# Side-chain substitutions in a minibinder against a molybdopterin converting factor subunit

The binder covered a surface of loops, strands and a short stretch of helix on the small subunit of molybdopterin converting factor from Halobacteria. Basic side chains lay on either side of a largely nonpolar patch, which adjoined the target's C-terminal tail.

Target sequence: MELTVYGPLRGVTGSKTASLPDVDHQASVQTVLERFVEQYPGADAQLFDDAGTLRASVRVLVDGERAAPDTPCPSTAEVSLIPAAQGG

Starting design, a 93-residue minibinder: SQEEKAQKLVEELKKFINIAKNKFGDKEVADKLFELMEKFANSVKDGVSEEELDEILIKTQIQVDDIYDKFSDDEEMRQSFANVWAALARYMN

Here is the predicted structure of the unmutated complex.
């Protein structure tokens, strides 16, 4: 699975695109984001609050449409991550 | 106030647009972002739905990032990019 990352996430990944191997075909957006943080631990605070809830200011696009954490996210989807910038 | 946060965001967008247009001479990308900025400012003034504002903000974030891709080697652009994203975060949080 390939993701496009925006804003300060580019500093965490080192590139505009990031690759997530072995994503379950039954994955939700929440699962995809958890796998992303496993690969890029520096993204955790930009995506999730202290309770582990996706921050309201984070936008996830699946095939160009804004998606909720429980939205199905098949491995073939085009995913974009638009983070909250913390500590402005 | 939310109005102050919106004004700050517009202010930072103008600075970012000016760098793309006047320092780097790329009128096309600067004009696209200027249109989004004006749409944002008018939508805040007109009190449109949160969903409509969100759509405008997503497009704005993407365009800011695309412009940054072209000029990210420039220190002034890097600072302005960071300032725009901070203003976006304050408005959206």
């Amino acid at each position: 699975m390939e993701l496009t990352v925006y804003g300060p996430l580019r500093g965490v990944t080192g590139s505009k695109t990031a690759s997530l191997p072995d994503v379950d075909h039954q994955a939700s957006v929440q699962t995809v984001l958890e796998r992303f943080v496993e690969q890029y631990p520096g993204a955790d605070a930009q995506l999730f609050d202290d309770a582990g809830t996706l921050r309201a200011s984070v936008r996830v696009l699946v095939d160009g449409e804004r998606a909720a954490p429980d939205t199905p996210c098949p491995s073939t989807a085009e995913v974009s991550l638009i983070p909250a910038a913390q500590g402005g | 106030s939310q109005e102050e946060k919106a004004q700050k965001l517009v202010e930072e967008l103008k600075k970012f647009i000016n760098i793309a247009k006047n320092k780097f001479g790329d009128k096309e990308v600067a004009d696209k972002l200027f249109e989004l900025m004006e749409k944002f400012a008018n939508s805040v003034k007109d009190g449109v739905s949160e969903e409509e504002l969100d759509e405008i903000l997503i497009k704005t974030q993407i365009q800011v990032d695309d412009i940054y891709d072209k000029f990210s080697d420039d220190e002034e652009m890097r600072q302005s990019f960071a300032n725009v994203w901070a203003a976006l975060a304050r408005y959206m949080n």

On the binder's third helix, Asp54 paired with target Arg59 and Arg66, while Asp65, Asp66 and Asp69 faced the site formed by target Arg10 and Lys16. Between them, binder Ile58, Gln61 and Ile62 made packing contacts. The fourth helix presented Phe81, Trp85 and Ala89 to the region around target Gly7 and the tail.

Each trial applied one or two substitutions to the incumbent, the best design up to that point. All structures, and all gains, losses and ties in binding, were computed rather than measured.

## The acidic residues and the interface rim

In trial 1, D54Q+D65N made predicted binding much weaker. Binder Asp54 had formed salt bridges with target Arg59 and Arg66, and Asp65 with target Arg10 and Lys16, besides hydrogen bonding to the Gly7 backbone. The variant could not be placed reliably on the target. Amides keep roughly the shape of acids but lack their charge, so lost ion pairing was the likely cause, although the two positions were not separated.

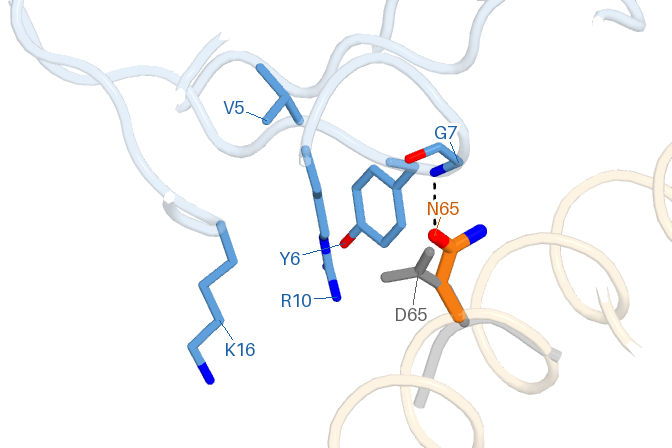
D65N is shown near target Tyr6, Gly7, Arg10 and Lys16, with the old side chain gray, the new one orange and target residues blue. In every panel, a dashed line is a polar contact in that particular model; the discussion ignores those that don't recur across predictions.

Predicted binding was weaker with D69Y+W85L in trial 2. Binder Asp69 had paired with target Arg10 and Lys16, and Trp85 had lain against target Tyr6, Gly7, Pro8, Pro83 and Ala85. No dependable arrangement emerged for the variant, and either the missing charge or the smaller nonpolar surface at position 85 could have been responsible.

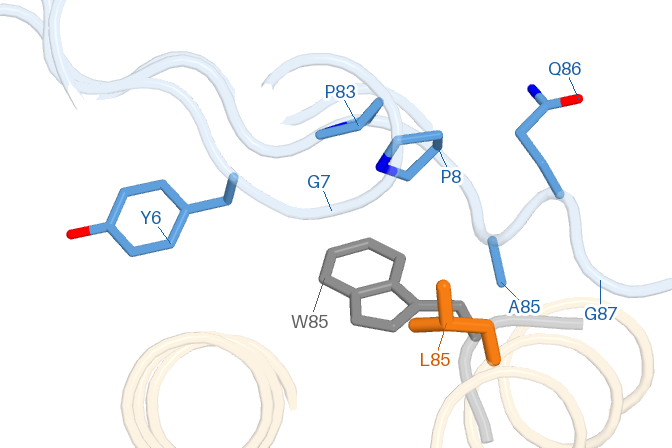
W85L is shown with target Tyr6, Gly7, Pro8, Pro83 and Ala85.

Trial 3, N93S, left predicted binding about the same and was not carried forward. The binder's terminal Asn93 had hydrogen bonded to target Ser57, whereas the shorter serine found no lasting partner. A bond at a chain end, where motion and water compete with it, apparently contributed little.

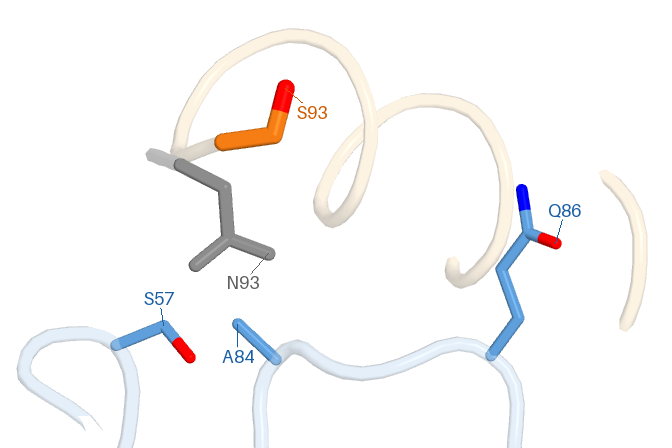
N93S is shown beside target Ser57, Ala84 and Gln86.

N18E, in trial 4, made no appreciable difference to predicted binding. Position 18 lay on the binder's first helix, and neither asparagine nor glutamate engaged the target. The added negative charge was presumably too remote from the basic sites to matter.

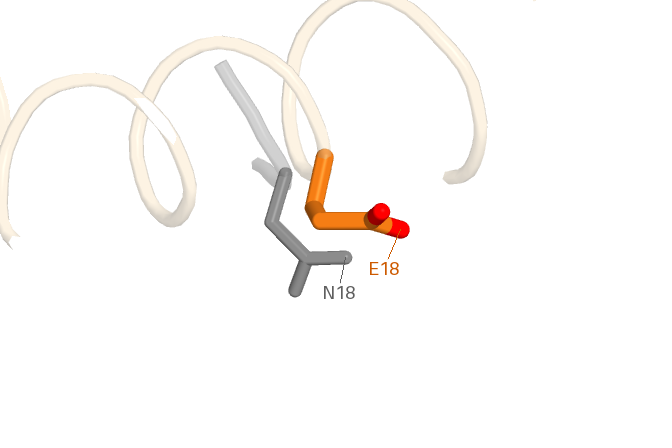
N18E is shown on the binder, with no target residue close enough to draw.

In trial 5, D69K+F81Y gave much weaker predicted binding. Lysine replaced an acid that had paired with target Arg10 and Lys16, and tyrosine added a hydroxyl to the ring that had rested on target Gly7. The variant's position was uncertain. Repulsion at binder position 69 was a plausible explanation, but a cost from the tyrosine could not be excluded.

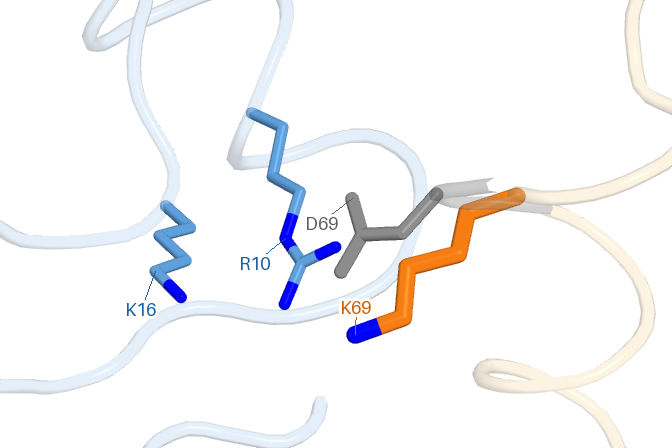
D69K is shown with target Arg10 and Lys16.

The single substitution D66K weakened predicted binding in trial 6. Binder Asp66 had formed a salt bridge with target Lys16, and the variant yielded no well-defined complex. Reversing a charge both removes an attraction and introduces a possible repulsion, so the result did not establish that the original bridge was needed.

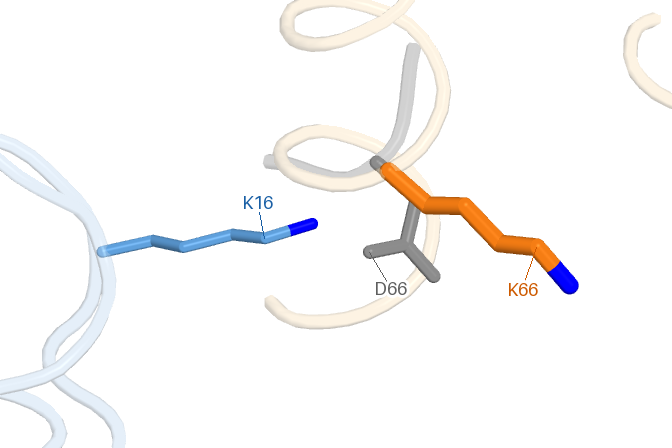
D66K is shown next to target Lys16.

## The target's Gly7 loop and the central patch

Trial 7, F81K, had essentially no effect on predicted binding. The packing of binder Phe81 on target Gly7 disappeared, the lysine sat near the like charge of target Arg10, and binder Asp66 lost its bridge to Lys16. Tolerance of all this suggested that neither the phenyl ring nor that bridge was essential. The starting design remained the incumbent.

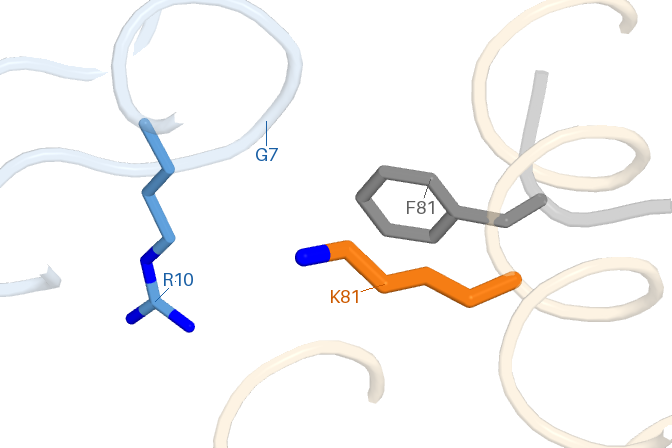
F81K is shown with target Gly7 and Arg10.

With W85H in trial 8, predicted binding was weaker. The binder's tryptophan had spanned the target's Tyr6 to Pro8 segment and its tail, while the histidine variant could not be positioned with any certainty. Imidazole is smaller and more polar than indole, and probably covered this nonpolar surface less well.

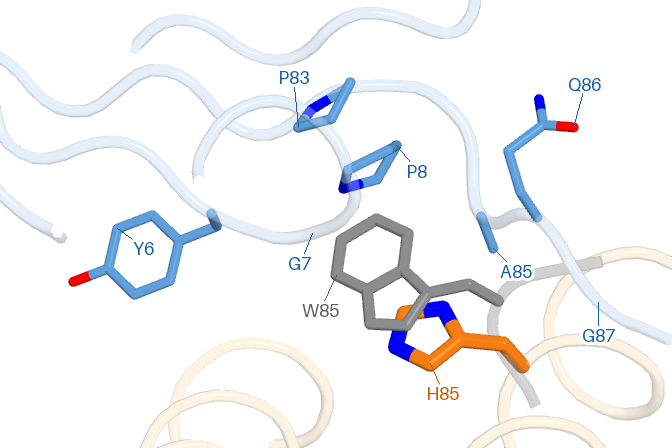
W85H is shown against target Tyr6, Gly7, Pro8, Pro83 and Ala85.

Predicted binding held about level in trial 9, V10I+I62M, and neither substitution was kept. Binder position 10 made no persistent contact with either side chain. Met62 preserved the isoleucine's packing on target Tyr6 and Ile82 and also reached target Leu61. The site thus appeared to accept another nonpolar residue, though the extra contact brought no evident benefit.

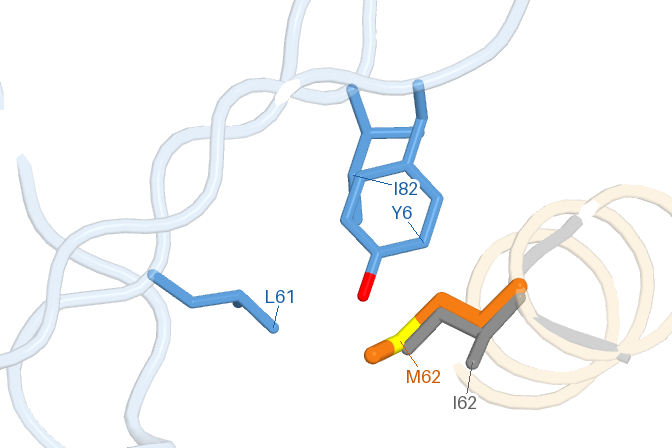
I62M is shown among target Tyr6, Leu61 and Ile82.

Trial 10 combined I58L+D69K, and predicted binding became much weaker. Binder Ile58 had packed against target Arg59 and Leu61, and Asp69 had bridged to target Arg10 and Lys16; the new contacts could not be assigned reliably. A second large loss involving D69K pointed toward the charge reversal, although the altered branching at position 58 may also have mattered.

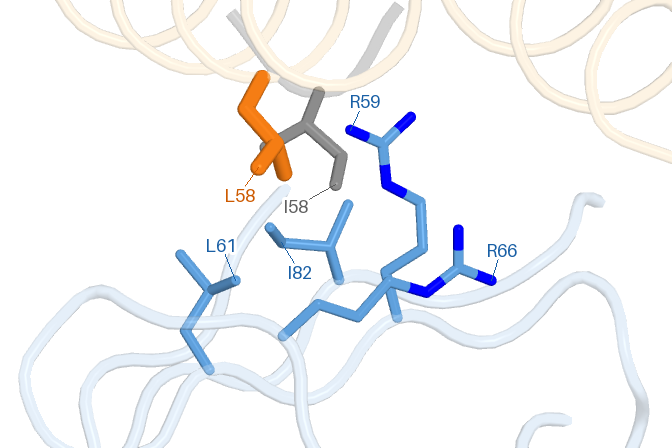
I58L is shown with target Arg59, Leu61, Arg66 and Ile82.

D65V alone made predicted binding much weaker in trial 11. Binder Asp65 had packed against target Tyr6 and Arg10, paired with Arg10 and Lys16, and hydrogen bonded to the Gly7 backbone. No trustworthy placement was found for the variant. Valine can make none of those polar interactions, and together with trial 1 this suggested that the site favored a carboxylate.

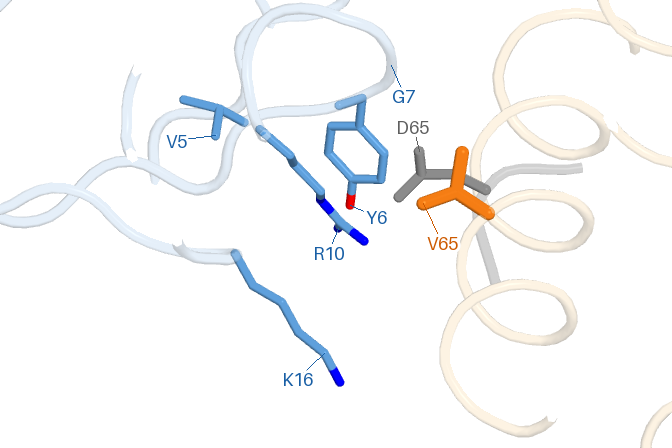
D65V is shown near target Tyr6, Gly7, Arg10 and Lys16.

In trial 12, F81R strengthened predicted binding, and the variant became the incumbent. Binder Arg81 still lay against target Gly7 and now hydrogen bonded to its backbone, which neither phenylalanine nor lysine had done. That bond plausibly outweighed the nearby positive charge of target Arg10. The gain came despite binder Ile58, Asp66 and Ala89 losing contact with target Leu61, Lys16 and Ala85, respectively.

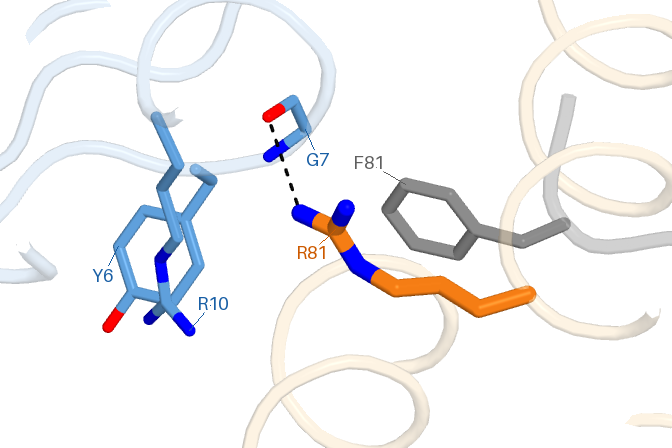
F81R is shown beside target Tyr6, Gly7 and Arg10.

Against this new incumbent, Q61M+I62E gave much weaker predicted binding in trial 13. Both original binder residues had touched target Ile82, and Ile62 had also met Tyr6. The variant's binding geometry was unresolved. Burying a charge where isoleucine and methionine had been accepted would be costly, but the share due to Q61M remained unknown.

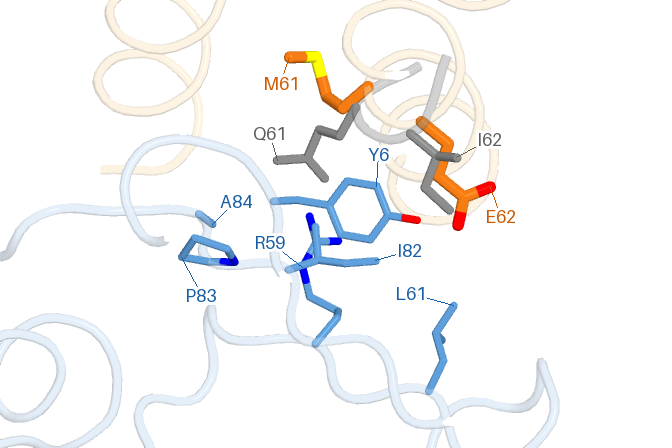
Q61M+I62E is shown with the variant laid onto the earlier design's pose, near target Tyr6, Arg59, Leu61 and Ile82.

## The supporting helices and the target's C-terminal segment

Predicted binding was practically unchanged by V29G in trial 14. Position 29, on the binder's second helix, stayed clear of the target before and after. Glycine generally destabilizes helices, but no penalty was apparent here, and the incumbent kept its valine.

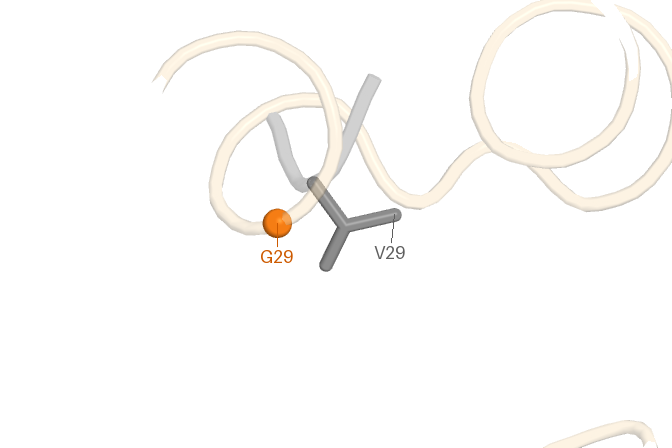
V29G is shown on the binder, with no target residue near enough to include.

Trial 15, L88V, produced stronger predicted binding and was carried forward. Neither leucine nor valine at this fourth-helix position made a sustained contact with the target. Elsewhere, binder Trp85 gained packing on target Ile82 and Met92 on target Ser57 and Arg59, while Asp65 lost its salt bridge to target Arg10. The helix may have settled differently, but contacts at position 88 did not explain the gain.

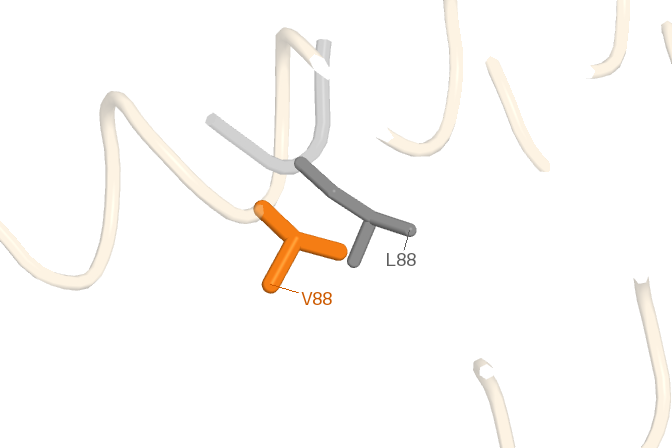
L88V is shown on the binder, with no target residue within drawing range.

In trial 16, I19L+V88Y made predicted binding much stronger, and both substitutions entered the incumbent. Binder Tyr88 reached target Ile82 and Ala84, where valine had made no contact, while position 19 remained outside the interface. Binder Ile58 regained target Leu61, Asp65 recovered its bridge to Arg10, and Ala89 met target Ala84. In exchange, binder Gln61 lost target Arg59 and Ile82, and Trp85 lost Pro83. The aromatic ring's new packing was the likeliest source of the gain, although no variant separated it from I19L.

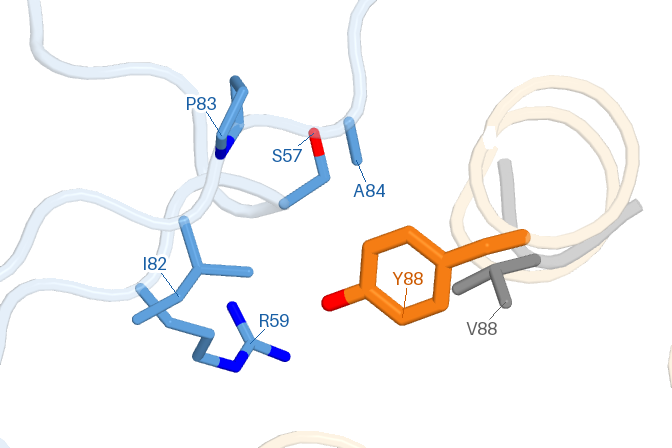
V88Y is shown with target Ser57, Arg59, Ile82, Pro83 and Ala84.

## The nonpolar patch and its basic flanks

W85L, made on its own in trial 17, left predicted binding much weaker. Binder Trp85 had covered target Tyr6, Gly7, Pro8 and Ile82, but leucine reached only Gly7 and Pro8. Binder Ile58, Tyr88 and Ala89 also lost packing on target Leu61, Ile82 and Ala84, respectively, though Gln61 returned to Ile82. As with histidine, a smaller side chain seemed unable to replace the broad indole.

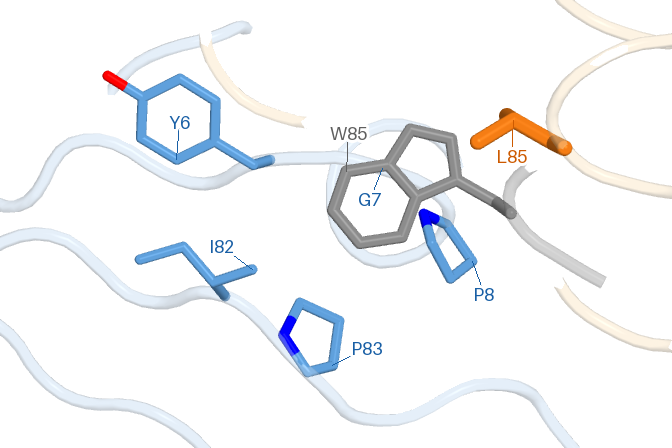
W85L is shown against target Tyr6, Gly7, Pro8, Ile82 and Pro83.

Much weaker predicted binding followed I58Y in trial 18. The tyrosine kept contact with target Arg59 but met Ile82 instead of Leu61, and the binder shifted. Binder Gln61 and Ile62 gained packing on target Ile82, and Gln61 bonded to the Pro83 backbone. However, Asp54 lost its bridge to target Arg66, Arg81 its packing on Gly7, and Trp85 its contact with Tyr6. The ring was probably too bulky to fit without disturbing those interactions.

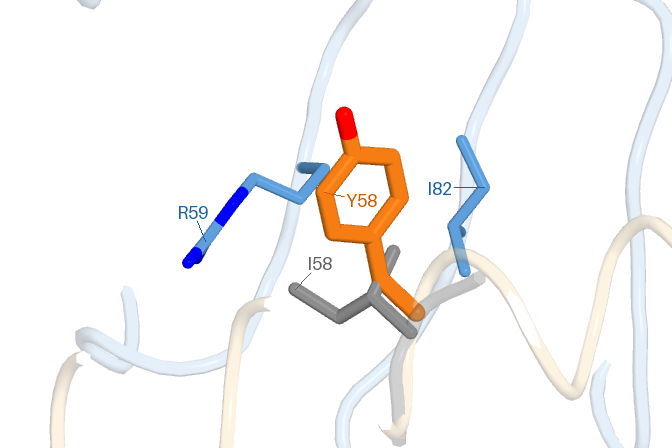
I58Y is shown with the old binder laid onto the new pose, beside target Arg59 and Ile82.

In trial 19, predicted binding was much weaker with D69G+R81D. Binder Asp69 had paired with target Arg10, and Arg81 had bonded to the target's Gly7 backbone. The variant had no reliably defined position. Glycine removed a charge and may have loosened the helix, while aspartate could not donate arginine's hydrogen bond; either or both could account for the loss.

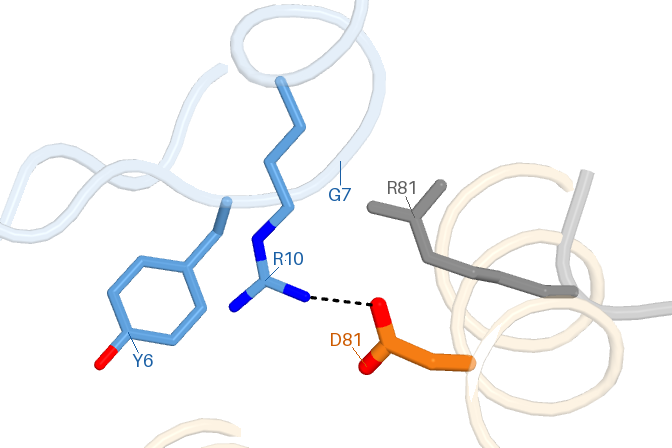
R81D is shown near target Tyr6, Gly7 and Arg10.

## The interface as a whole

The best design was the incumbent from trial 16. It differed from the start by I19L+F81R+L88Y, its predicted binding was much stronger, and its interface was modelled with confidence.

Final design: SQEEKAQKLVEELKKFINLAKNKFGDKEVADKLFELMEKFANSVKDGVSEEELDEILIKTQIQVDDIYDKFSDDEEMRQSRANVWAAYARYMN

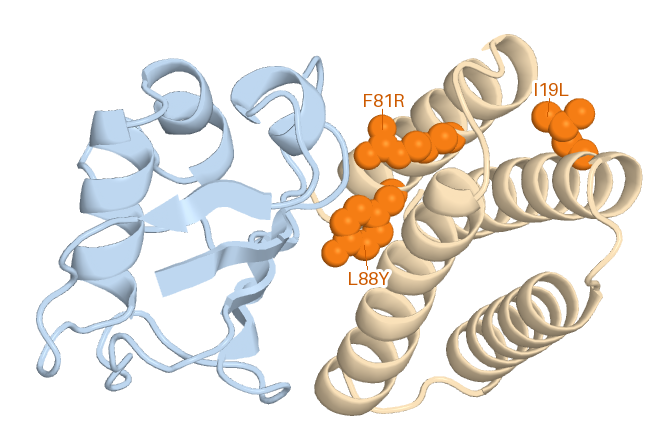
The whole final complex is shown with the target pale blue, the binder pale orange and the side chains that differ from the start as orange spheres.

The predictions favored acids opposite the target's basic sites: binder Asp54 against Arg59 and Arg66, and binder Asp65 and Asp69 against Arg10. The evidence was most direct for Asp65, since the other two were changed only in pairs. Between those sites, they favored medium-sized nonpolar residues, with isoleucine at binder position 58 and isoleucine or methionine at 62.

On the binder's fourth helix, the preferred side chains were arginine at 81, donating a hydrogen bond to the target's Gly7 backbone, and tryptophan at 85, spanning target Tyr6, Gly7, Pro8 and Ile82. Tyrosine at 88, introduced alongside I19L, extended the packing to target Ala84. The substitutions tried at binder positions 10, 18, 29 and 93 mattered little.

The predictions argued against valine at binder position 65, lysine at 66, a bulky ring at 58 and smaller side chains at 85. With less certainty, because the substitutions came in pairs, they also argued against removing the acid at 54, removing or reversing it at 69, and introducing one at 62 or 81.